# Side-chain choices in a nanobody against a DUF721 domain

The site studied here, on a DUF721 domain-containing protein, poses a mixed chemical problem. A short loop rich in proline and valine lies beside a helical stretch that displays tryptophan and leucine among glutamates and an arginine. A binder has to cover the nonpolar surface without stranding the charges around it.

Target sequence: MTSALDGVLARVEPKTPLARLQRVWPGVVGPVLTPHATPTAMSGDGVVTVTCDAAVWAQEMDLLAYELIDRLNAELGPGTVRELRCRATDSAAWARQRRPRRKTERK

Starting nanobody (VHH) sequence: EVQLVESGGGLVQAGGFLRLSCELRGSISSRRMMAWFRQAPGKEREFVAGMLPAGIAFEFVKGRFTISRDNAKSTVYLQMSSLKPEDTAIYFCARAKTAIYSFEPEDFAYWGRGTQVTVSS

This is the structural model for those sequences.
């Protein structure tokens, strides 16, 4: 098989570093963590933002960070990921964002 | 050798209670998911409950079994309530092999010898 078909599929494959990371993420973190921790941003220097359901999930990710970084780099290439920054999007953060909109009292 | 040691099993009437203990001996790190599995005769080991290092619990026997941990004693507990004859099994404690967590027995290691729970009608 020449690379003609592979070339077309390569154009459809993940085009950004974040997209490549998101593709391997479930296999790296496993079925327990995947539903609760999502990589949502990645800087050019390898800092990955991981958005978690709650603070306790972010704490879990922090405990695993070194091992996860090693596993991600095994999939993506050495030095690709340098840091995982885990952030919670708990209900308190959601409530603050909603409350300013709900300032109907100020209208 | 590093090993997990279960205790607390026994014979109990249906509707009864038991608390199983799993002691981490040696230098085994509890910085991985700890879990209870059970195996009835002729069946595969199945996940019962687990706990992540940060304290998140997974309890597959909804409303009847609760996992907890006492880090000072290096011990994980399974509180069993409303026991039924179908809960009869050998109960095993194990630790995840790696940080790639799952609910499957092949992803766990340091299996204890198990403790028998028998629930009579």
């Amino acid at each position: 098989m020449t690379s003609a078909l592979d070339g077309v599929l390569a154009r459809v494959e993940p085009k950004t570093p974040l997209a490549r990371l998101q593709r391997v993420w479930p296999g790296v973190v496993g079925p327990v963590l995947t539903p609760h921790a999502t990589p949502t941003a990645m800087s050019g220097d390898g800092v990955v933002t991981v958005t978690c359901d709650a603070a306790v999930w972010a704490q879990e990710m922090d405990l695993l960070a070194y091992e996860l970084i090693d596993r991600l780099n095994a999939e993506l290439g050495p030095g690709t990921v340098r840091e995982l920054r885990c952030r919670a999007t708990d209900s308190a953060a959601w409530a603050r964002q909603r409350r300013p909109r709900r300032k109907t009292e100020r209208k | 050798e590093v090993q997990l040691v279960e205790s607390g099993g026994g014979l109990v009437q249906a509707g009864g209670f038991l608390r199983l203990s799993c002691e981490l001996r040696g230098s085994i790190s509890s910085r991985r998911m700890m879990a209870w599995f059970r195996q009835a005769p002729g069946k595969e080991r199945e996940f019962v409950a687990g706990m992540l290092p940060a304290g998140i619990a997974f309890e597959f026997v909804k409303g009847r079994f609760t996992i907890s941990r006492d880090n000072a004693k290096s011990t994980v507990y399974l509180q069993m309530s409303s026991l039924k004859p179908e809960d009869t099994a050998i109960y095993f404690c194990a630790r995840a092999k790696t940080a790639i967590y799952s609910f499957e027995p092949e992803d766990f290691a340091y299996w204890g010898r198990g403790t028998q729970v028998t629930v009579s009608s």

Nothing here has been assayed, and every structure and every effect on binding is a model's prediction. Residues are numbered sequentially along each chain, with no antibody numbering scheme. Each design is made from, and compared with, the best design so far.

In the starting complex, binder Leu52, Ala54, Ile56 and Phe58 of CDR2 cover a patch formed by target Val32, Val56, Trp57, Gln59 and Glu60. CDR3 reaches from target Leu64 and Arg71 to the loop at Pro31 and Val32. In CDR1, binder Arg32 forms a salt bridge with target Glu67.

## Around the target's Pro31–Val32 loop

The Leu52Val variant should bind the target much less tightly than the starting design. Binder Leu52 touches target Val32, Trp57 and Glu60, linking the loop to the helix, whereas the valine variant cannot be placed reliably on the target. Valine is a carbon shorter and branches next to the backbone, so it plausibly lacks the reach to span this gap.

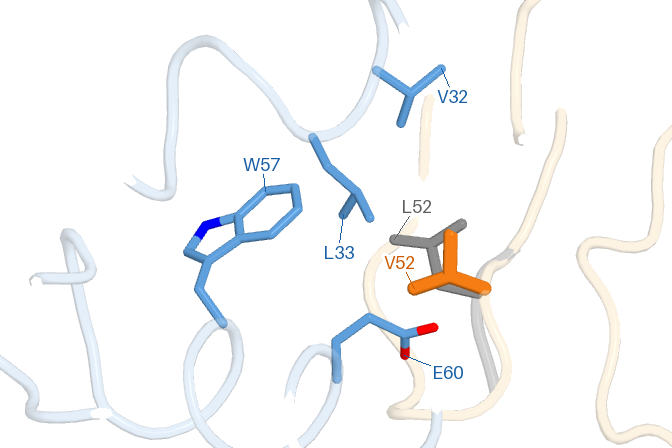
Leu52Val laid onto the earlier design's pose near target Val32, Leu33, Trp57 and Glu60, with the old side chain gray, the new one orange and target residues blue. Each close-up shows one of several predicted models, with close polar atoms joined by dashes; the text counts only contacts that most of the models share.

For Ser102Val + Phe103Ile, the predicted binding is greatly weakened. In the starting design, binder Ser102 rests against target Pro31 and Phe103 against Val32. The variant puts two β-branched side chains in succession and yields no dependable complex. Either could disturb the fit of CDR3, and this design cannot separate them.

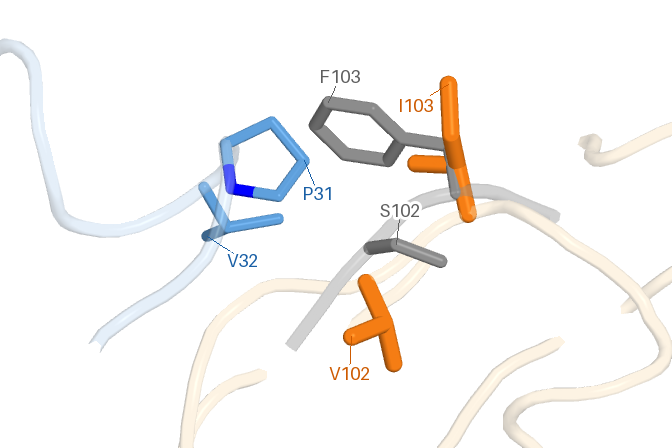
Ser102Val + Phe103Ile laid onto the earlier design's pose beside target Pro31 and Val32.

Ser102Pro is predicted to reduce binding sharply. The proline gives up the serine's contact with target Pro31 and only grazes Val32. The binder shifts, losing the backbone hydrogen bond from its Tyr101 to target Val32 and the contact of its Phe58 with Trp57. In exchange, binder Ile100 meets target Val29, and the backbones of binder Gly55 and Ile56 bond to Glu60. Proline restricts the backbone, which may keep CDR3 from lying along the target loop.

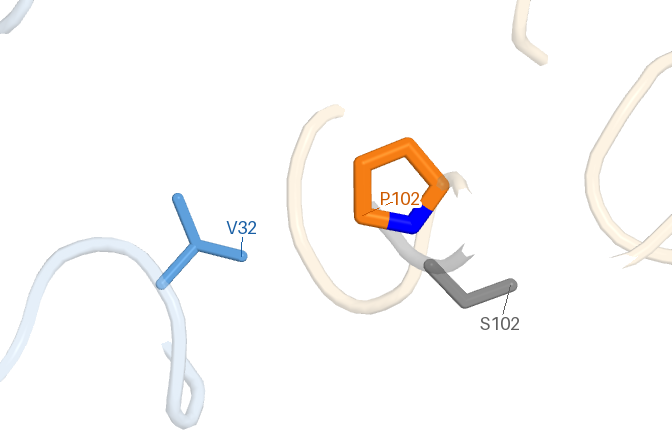
Ser102Pro beside target Val32, with the old binder laid onto the new pose.

Applied to this binder, Phe103Gly is predicted to be highly detrimental. The phenyl ring covers target Val32, while glycine makes no lasting contact. The same backbone bonds from binder Gly55 and Ile56 to target Glu60 appear, again without compensating. Removing the ring probably uncovers nonpolar surface and may also loosen CDR3. The starting design remains the best so far.

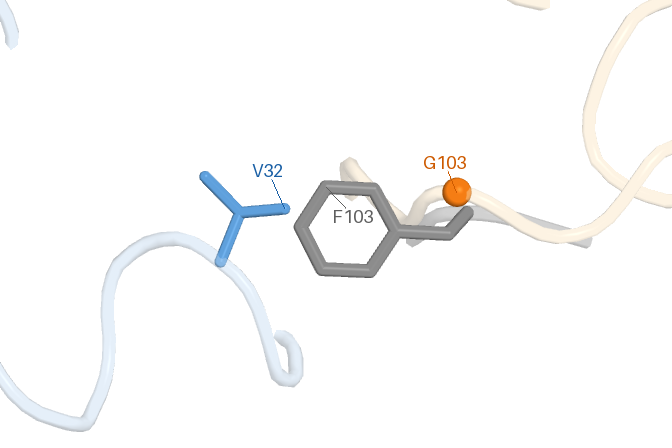
Phe103Gly beside target Val32.

## The charged edge at Glu67 and Arg71

With Ser29Thr + Thr98Asp, the predicted direction of binding is upward. Binder position 29 has no persistent contact as either serine or threonine. Binder Thr98 only brushes target Glu67 and Arg71, whereas Asp98 forms a salt bridge with Arg71. That charge pair is the likelier source of the gain, although the mutations are not tested apart. Both are carried forward in the new best design.

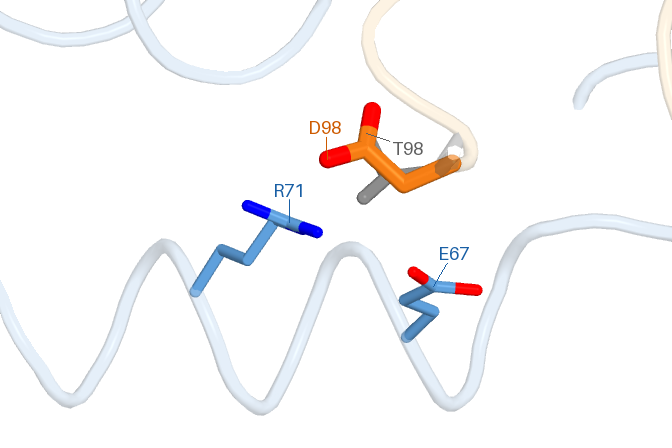
Thr98Asp beside target Glu67 and Arg71.

## The CDR2 face over Val32 and Trp57

The Phe58Leu variant should bind more tightly than the best design so far, and it is carried forward. Binder Phe58 touches target Val32 and Trp57, while in this model the leucine touches only Val32. The contacts alone therefore do not explain the gain. One possibility is that a smaller, more flexible nonpolar side chain lets its neighbors settle more comfortably.

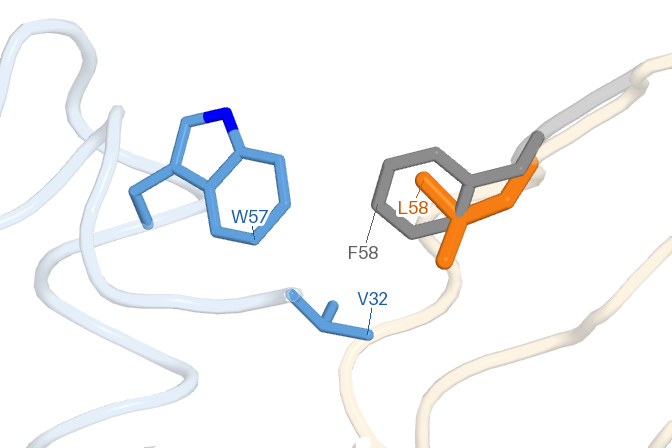
Phe58Leu beside target Val32 and Trp57.

When Leu52Val is made in this new background, predicted binding is again greatly weakened. This time a complex can be modelled, and it shows the valine keeping target Glu60 but losing Val32 and Trp57. Binder Tyr101 gains a contact with target Leu33 and a hydrogen bond to Glu60, which do not make up the deficit. This supports the inference that position 52 needs leucine's reach.

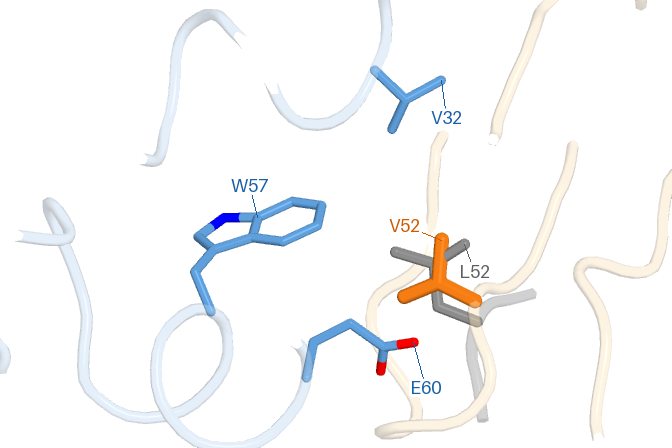
Leu52Val beside target Val32, Trp57 and Glu60.

Arg32Lys + Leu58Tyr is predicted to reduce binding severely. Binder Lys32 preserves the salt bridge to target Glu67. Tyr58 keeps the contact with target Val32, adds Trp57, and hydrogen-bonds to His36 and the Val32 backbone. Binder Gly55 and Ile56 also engage target Glu60. These richer contacts do not account for the loss. A ring at position 58 may fit less well than leucine, as the comparison with phenylalanine suggests, but the lysine could share the cost.

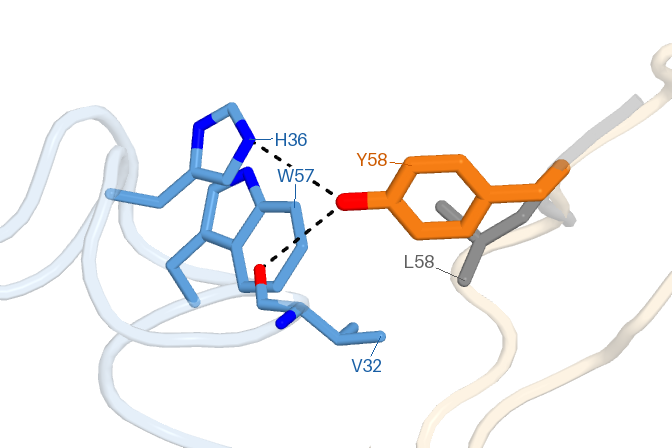
Leu58Tyr beside target Val32, His36 and Trp57.

## Along the loop and the Gln59–Arg71 face

Tyr101Phe + Ser102Arg is expected to be very detrimental to binding. Binder Phe101 still touches target Val32 and Leu64 and adds Leu33, but the backbone hydrogen bond to Val32 disappears. Arg102 meets target Pro31, as the serine does. Binder Met33 and Leu52, which both touch target Val32 in the best design so far, lose it, while Ile56 gains Glu60. Since the lost bond involves only backbone atoms, the pair probably displaces CDR3, though neither mutation can be singled out.

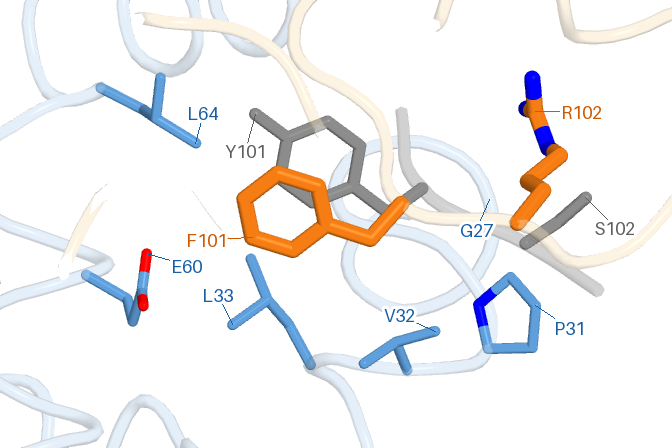
Tyr101Phe + Ser102Arg among target residues including Pro31, Val32, Leu33 and Leu64.

For Asp98Arg, predicted binding moves steeply downward. The salt bridge to target Arg71 gives way to two positive charges close together. Binder Met33 also loses target Val32, while Gly55 and Ile56 gain contacts with Glu60. Repulsion is the natural explanation, and it fits the whole series at position 98: the design with aspartate fares best, neutral threonine hardly engages, and arginine is costly.

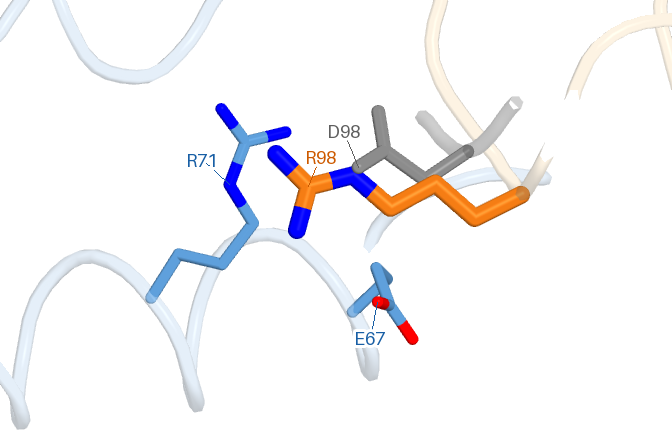
Asp98Arg beside target Glu67 and Arg71.

The Arg31Trp + Ala54Arg variant should bind far less tightly than the best design so far. Binder position 31 stays clear of the target with either side chain. Ala54 sits against target Gln59 and Glu60, with a backbone hydrogen bond to the latter. Arg54 loses that bond, although it hydrogen-bonds to Gln59 and reaches Leu63. Binder Ile56 and Tyr101 gain contacts, but the Arg32 salt bridge to target Glu67 is lost, as are the contacts of Met33 and Leu52 with target Val32. The long arginine may unseat CDR2, though an indirect effect of the tryptophan cannot be excluded.

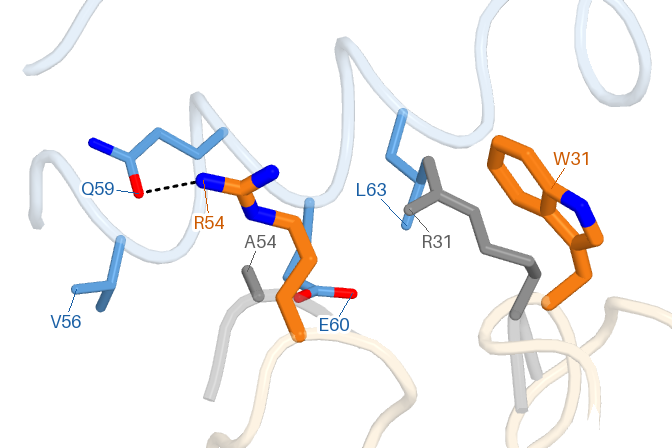
Arg31Trp + Ala54Arg, with target Val56, Gln59, Glu60 and Leu63 drawn.

With Ala99Asp, predicted binding is heavily weakened. Binder Ala99 lies against target Glu67, so the aspartate brings a negative charge next to another, and also against nonpolar Leu64. Binder Arg32 loses its salt bridge to Glu67, and both the Met33 contact and the Tyr101 backbone bond with target Val32 disappear. New contacts with target Glu60 and Leu33 do not offset this. Aspartate thus seems to suit position 98 but not its neighbor, probably because they face opposite charges.

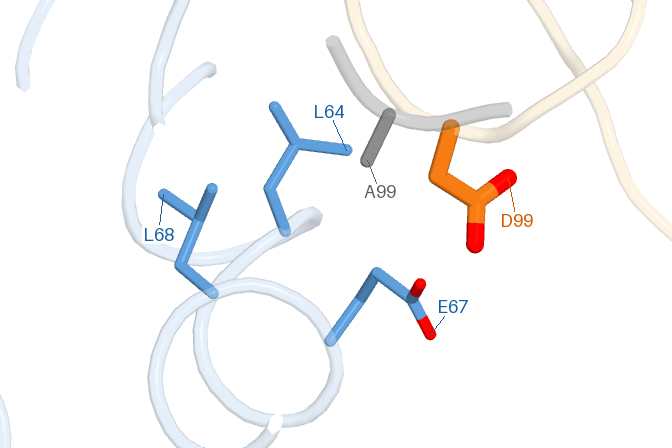
Ala99Asp beside target Leu64, Glu67 and Leu68.

## The nonpolar cluster around Val32

Leu58Phe + Phe103Asn is predicted to reduce binding drastically. Both original side chains touch target Val32, and the variant has no trustworthy bound arrangement. The mutation at position 58 merely restores a residue present in earlier designs that could be placed on the target. That points to Asn103, a smaller, polar group poorly suited to covering a valine, as the additional problem.

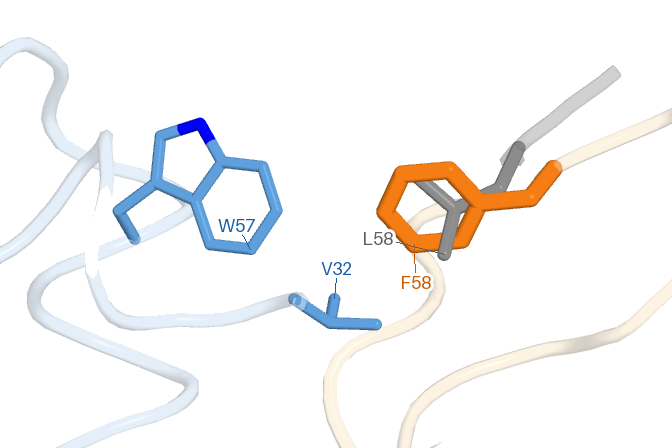
Leu58Phe beside target Val32 and Trp57.

Applied together, Leu52Ser + Phe103Ile are predicted to be deeply detrimental. Binder Leu52 spans target Val32, Trp57 and Glu60, and Phe103 also covers Val32. With both made smaller, the model finds no reliable placement. Serine offers even less nonpolar reach than valine, which could suffice to explain the result, but the isoleucine may contribute.

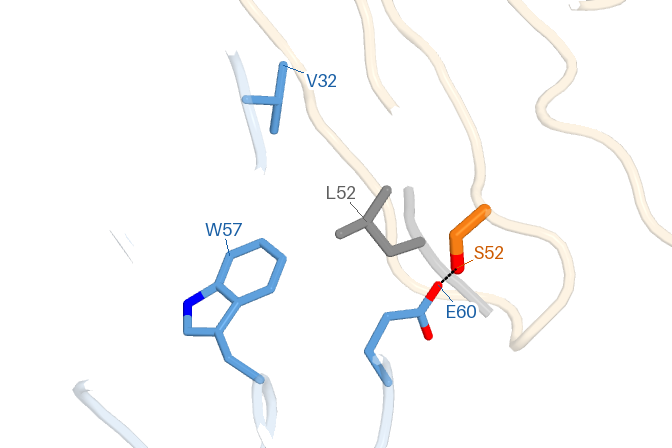
Leu52Ser beside target Val32, Trp57 and Glu60.

For Leu52Tyr + Phe103Tyr, the predicted direction is also far downward. The same two binder positions around target Val32 now grow larger and gain hydroxyl groups, and again no convincing complex emerges. Their effects cannot be separated. Taken with the smaller replacements, the result suggests a space fitted closely to leucine and phenylalanine, where extra bulk is no remedy.

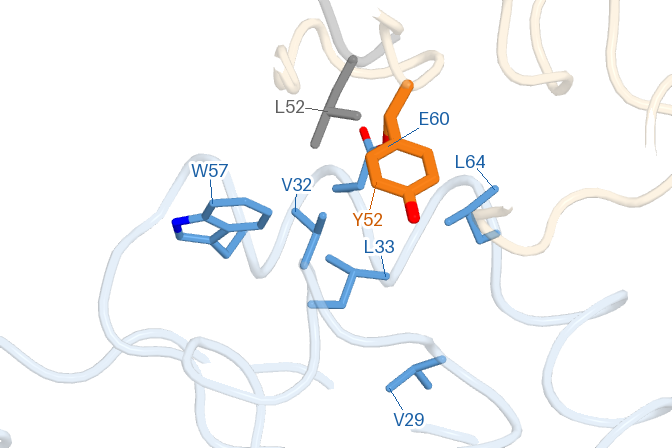
Leu52Tyr among target residues including Val32, Leu33, Trp57 and Glu60.

The Ser102Trp variant should bind much more weakly than the best design so far. The indole keeps the contact with target Pro31 and adds Gly30. However, binder Met33 and Leu52 lose target Val32, and Tyr101 loses Leu64. The large ring may prop the binder away from the center of the site. Every replacement tried here, alone or paired, is bulkier or more rigid than serine, and none is favored.

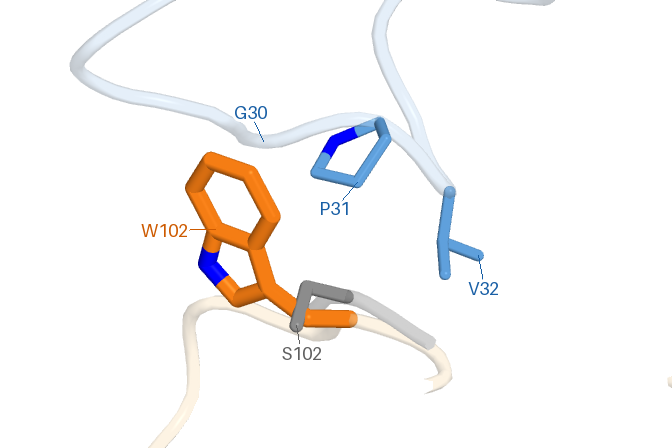
Ser102Trp beside target Gly30, Pro31 and Val32.

For Tyr101Val, predicted binding is greatly diminished. Binder Tyr101 lies between target Val32 and Leu64 and bonds to the Val32 backbone through its own. The valine variant cannot be positioned with any certainty. Valine could in principle make the same backbone bond, so the tyrosine side chain probably fills space and helps hold the main chain in register.

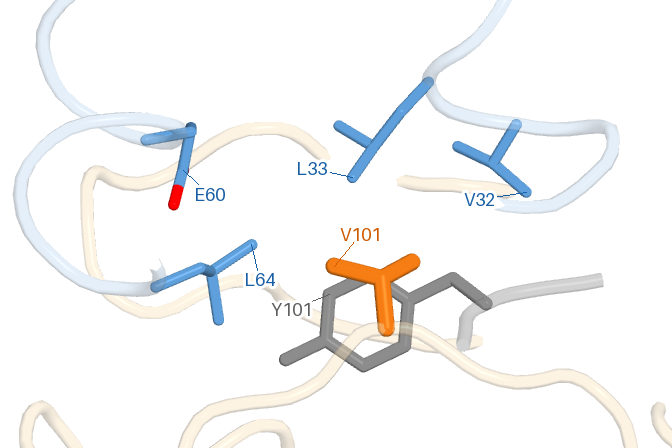
Tyr101Val beside target Val32, Leu33, Glu60 and Leu64.

## The rims at Gly27–Pro31 and Val56

Ser30Thr + Ile100Tyr is predicted to enhance binding. Binder position 30 makes no stable contact before or after. Ile100 leans on target Arg71, whereas Tyr100 lies across target Gly27, Val29, Gly30 and Pro31. Glycines leave the backbone exposed, offering a shallow surface that suits a flat ring. The tyrosine is the more plausible cause, though it is not tested alone, and both mutations are carried forward.

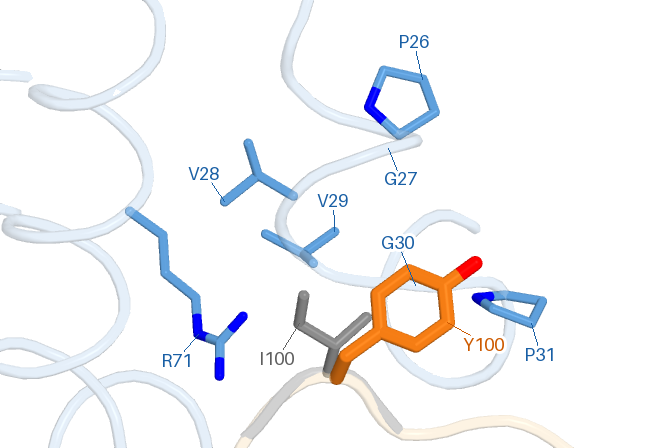
Ile100Tyr beside the target's Pro26–Pro31 segment and Arg71.

Applied to that design, Ile56Phe is predicted to be detrimental, though less so than the earlier losses. The phenylalanine keeps the isoleucine's contacts with target Val56 and Trp57 and adds a backbone hydrogen bond to Glu60. The contacts do not explain the decline, although the ring may fit this patch less neatly. Ile56 is retained.

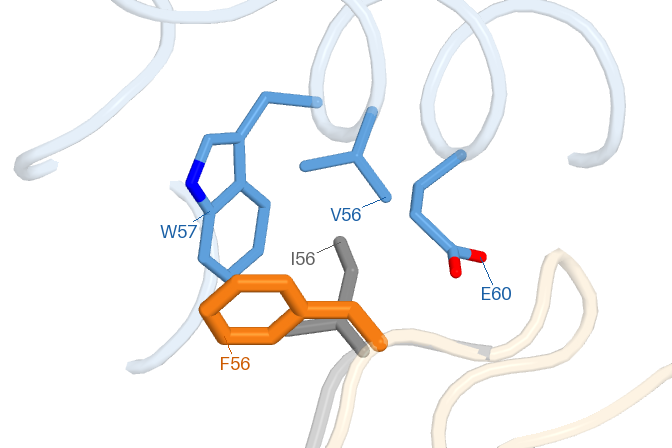
Ile56Phe beside target Val56, Trp57 and Glu60.

## What the target asks of a binder

The best design overall carries Ser29Thr + Ser30Thr + Phe58Leu + Thr98Asp + Ile100Tyr. It is predicted to bind far better than the starting nanobody, and its interface is modelled with confidence.

Final sequence: EVQLVESGGGLVQAGGFLRLSCELRGSITTRRMMAWFRQAPGKEREFVAGMLPAGIALEFVKGRFTISRDNAKSTVYLQMSSLKPEDTAIYFCARAKDAYYSFEPEDFAYWGRGTQVTVSS

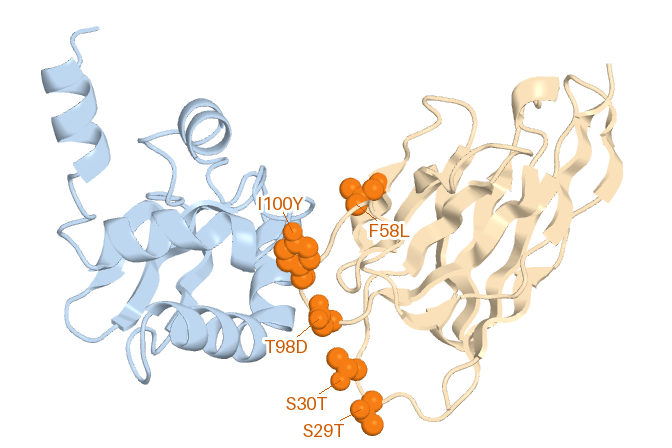
The whole final complex, with the target pale blue, the binder pale orange and the side chains that differ from the start shown as orange spheres.

The predictions favor a close nonpolar fit around target Val32, supplied by binder Met33, Leu52, Leu58, Tyr101 and Phe103. Position 52 favors leucine, which reaches both the loop and the helix. Position 58 favors leucine over phenylalanine, and in the final model it touches target Trp57 as well. Tyrosine at 101, with its backbone bond to Val32, and phenylalanine at 103 are preferred to every alternative tried.

Around this center, the predictions favor small residues at binder positions 54, 99 and 102, isoleucine at 56, and a tyrosine at 100 lying over the target's glycine-containing turn, although the evidence at 54 and 100 comes from paired mutations. The favored designs pair binder Arg32 with target Glu67 and binder Asp98 with target Arg71, even though Asp98 also lies near Glu67. The threonines at 29 and 30 have no demonstrated role.

The predictions disfavor shortening the side chains at 52, 101 or 103, adding bulk or proline at 102, and placing a positive charge at 98 or a negative one at 99. They also give little reward for new contacts as such. Extra hydrogen bonds to target Glu60 recur in designs predicted to bind more weakly, often alongside a loosened hold on Val32.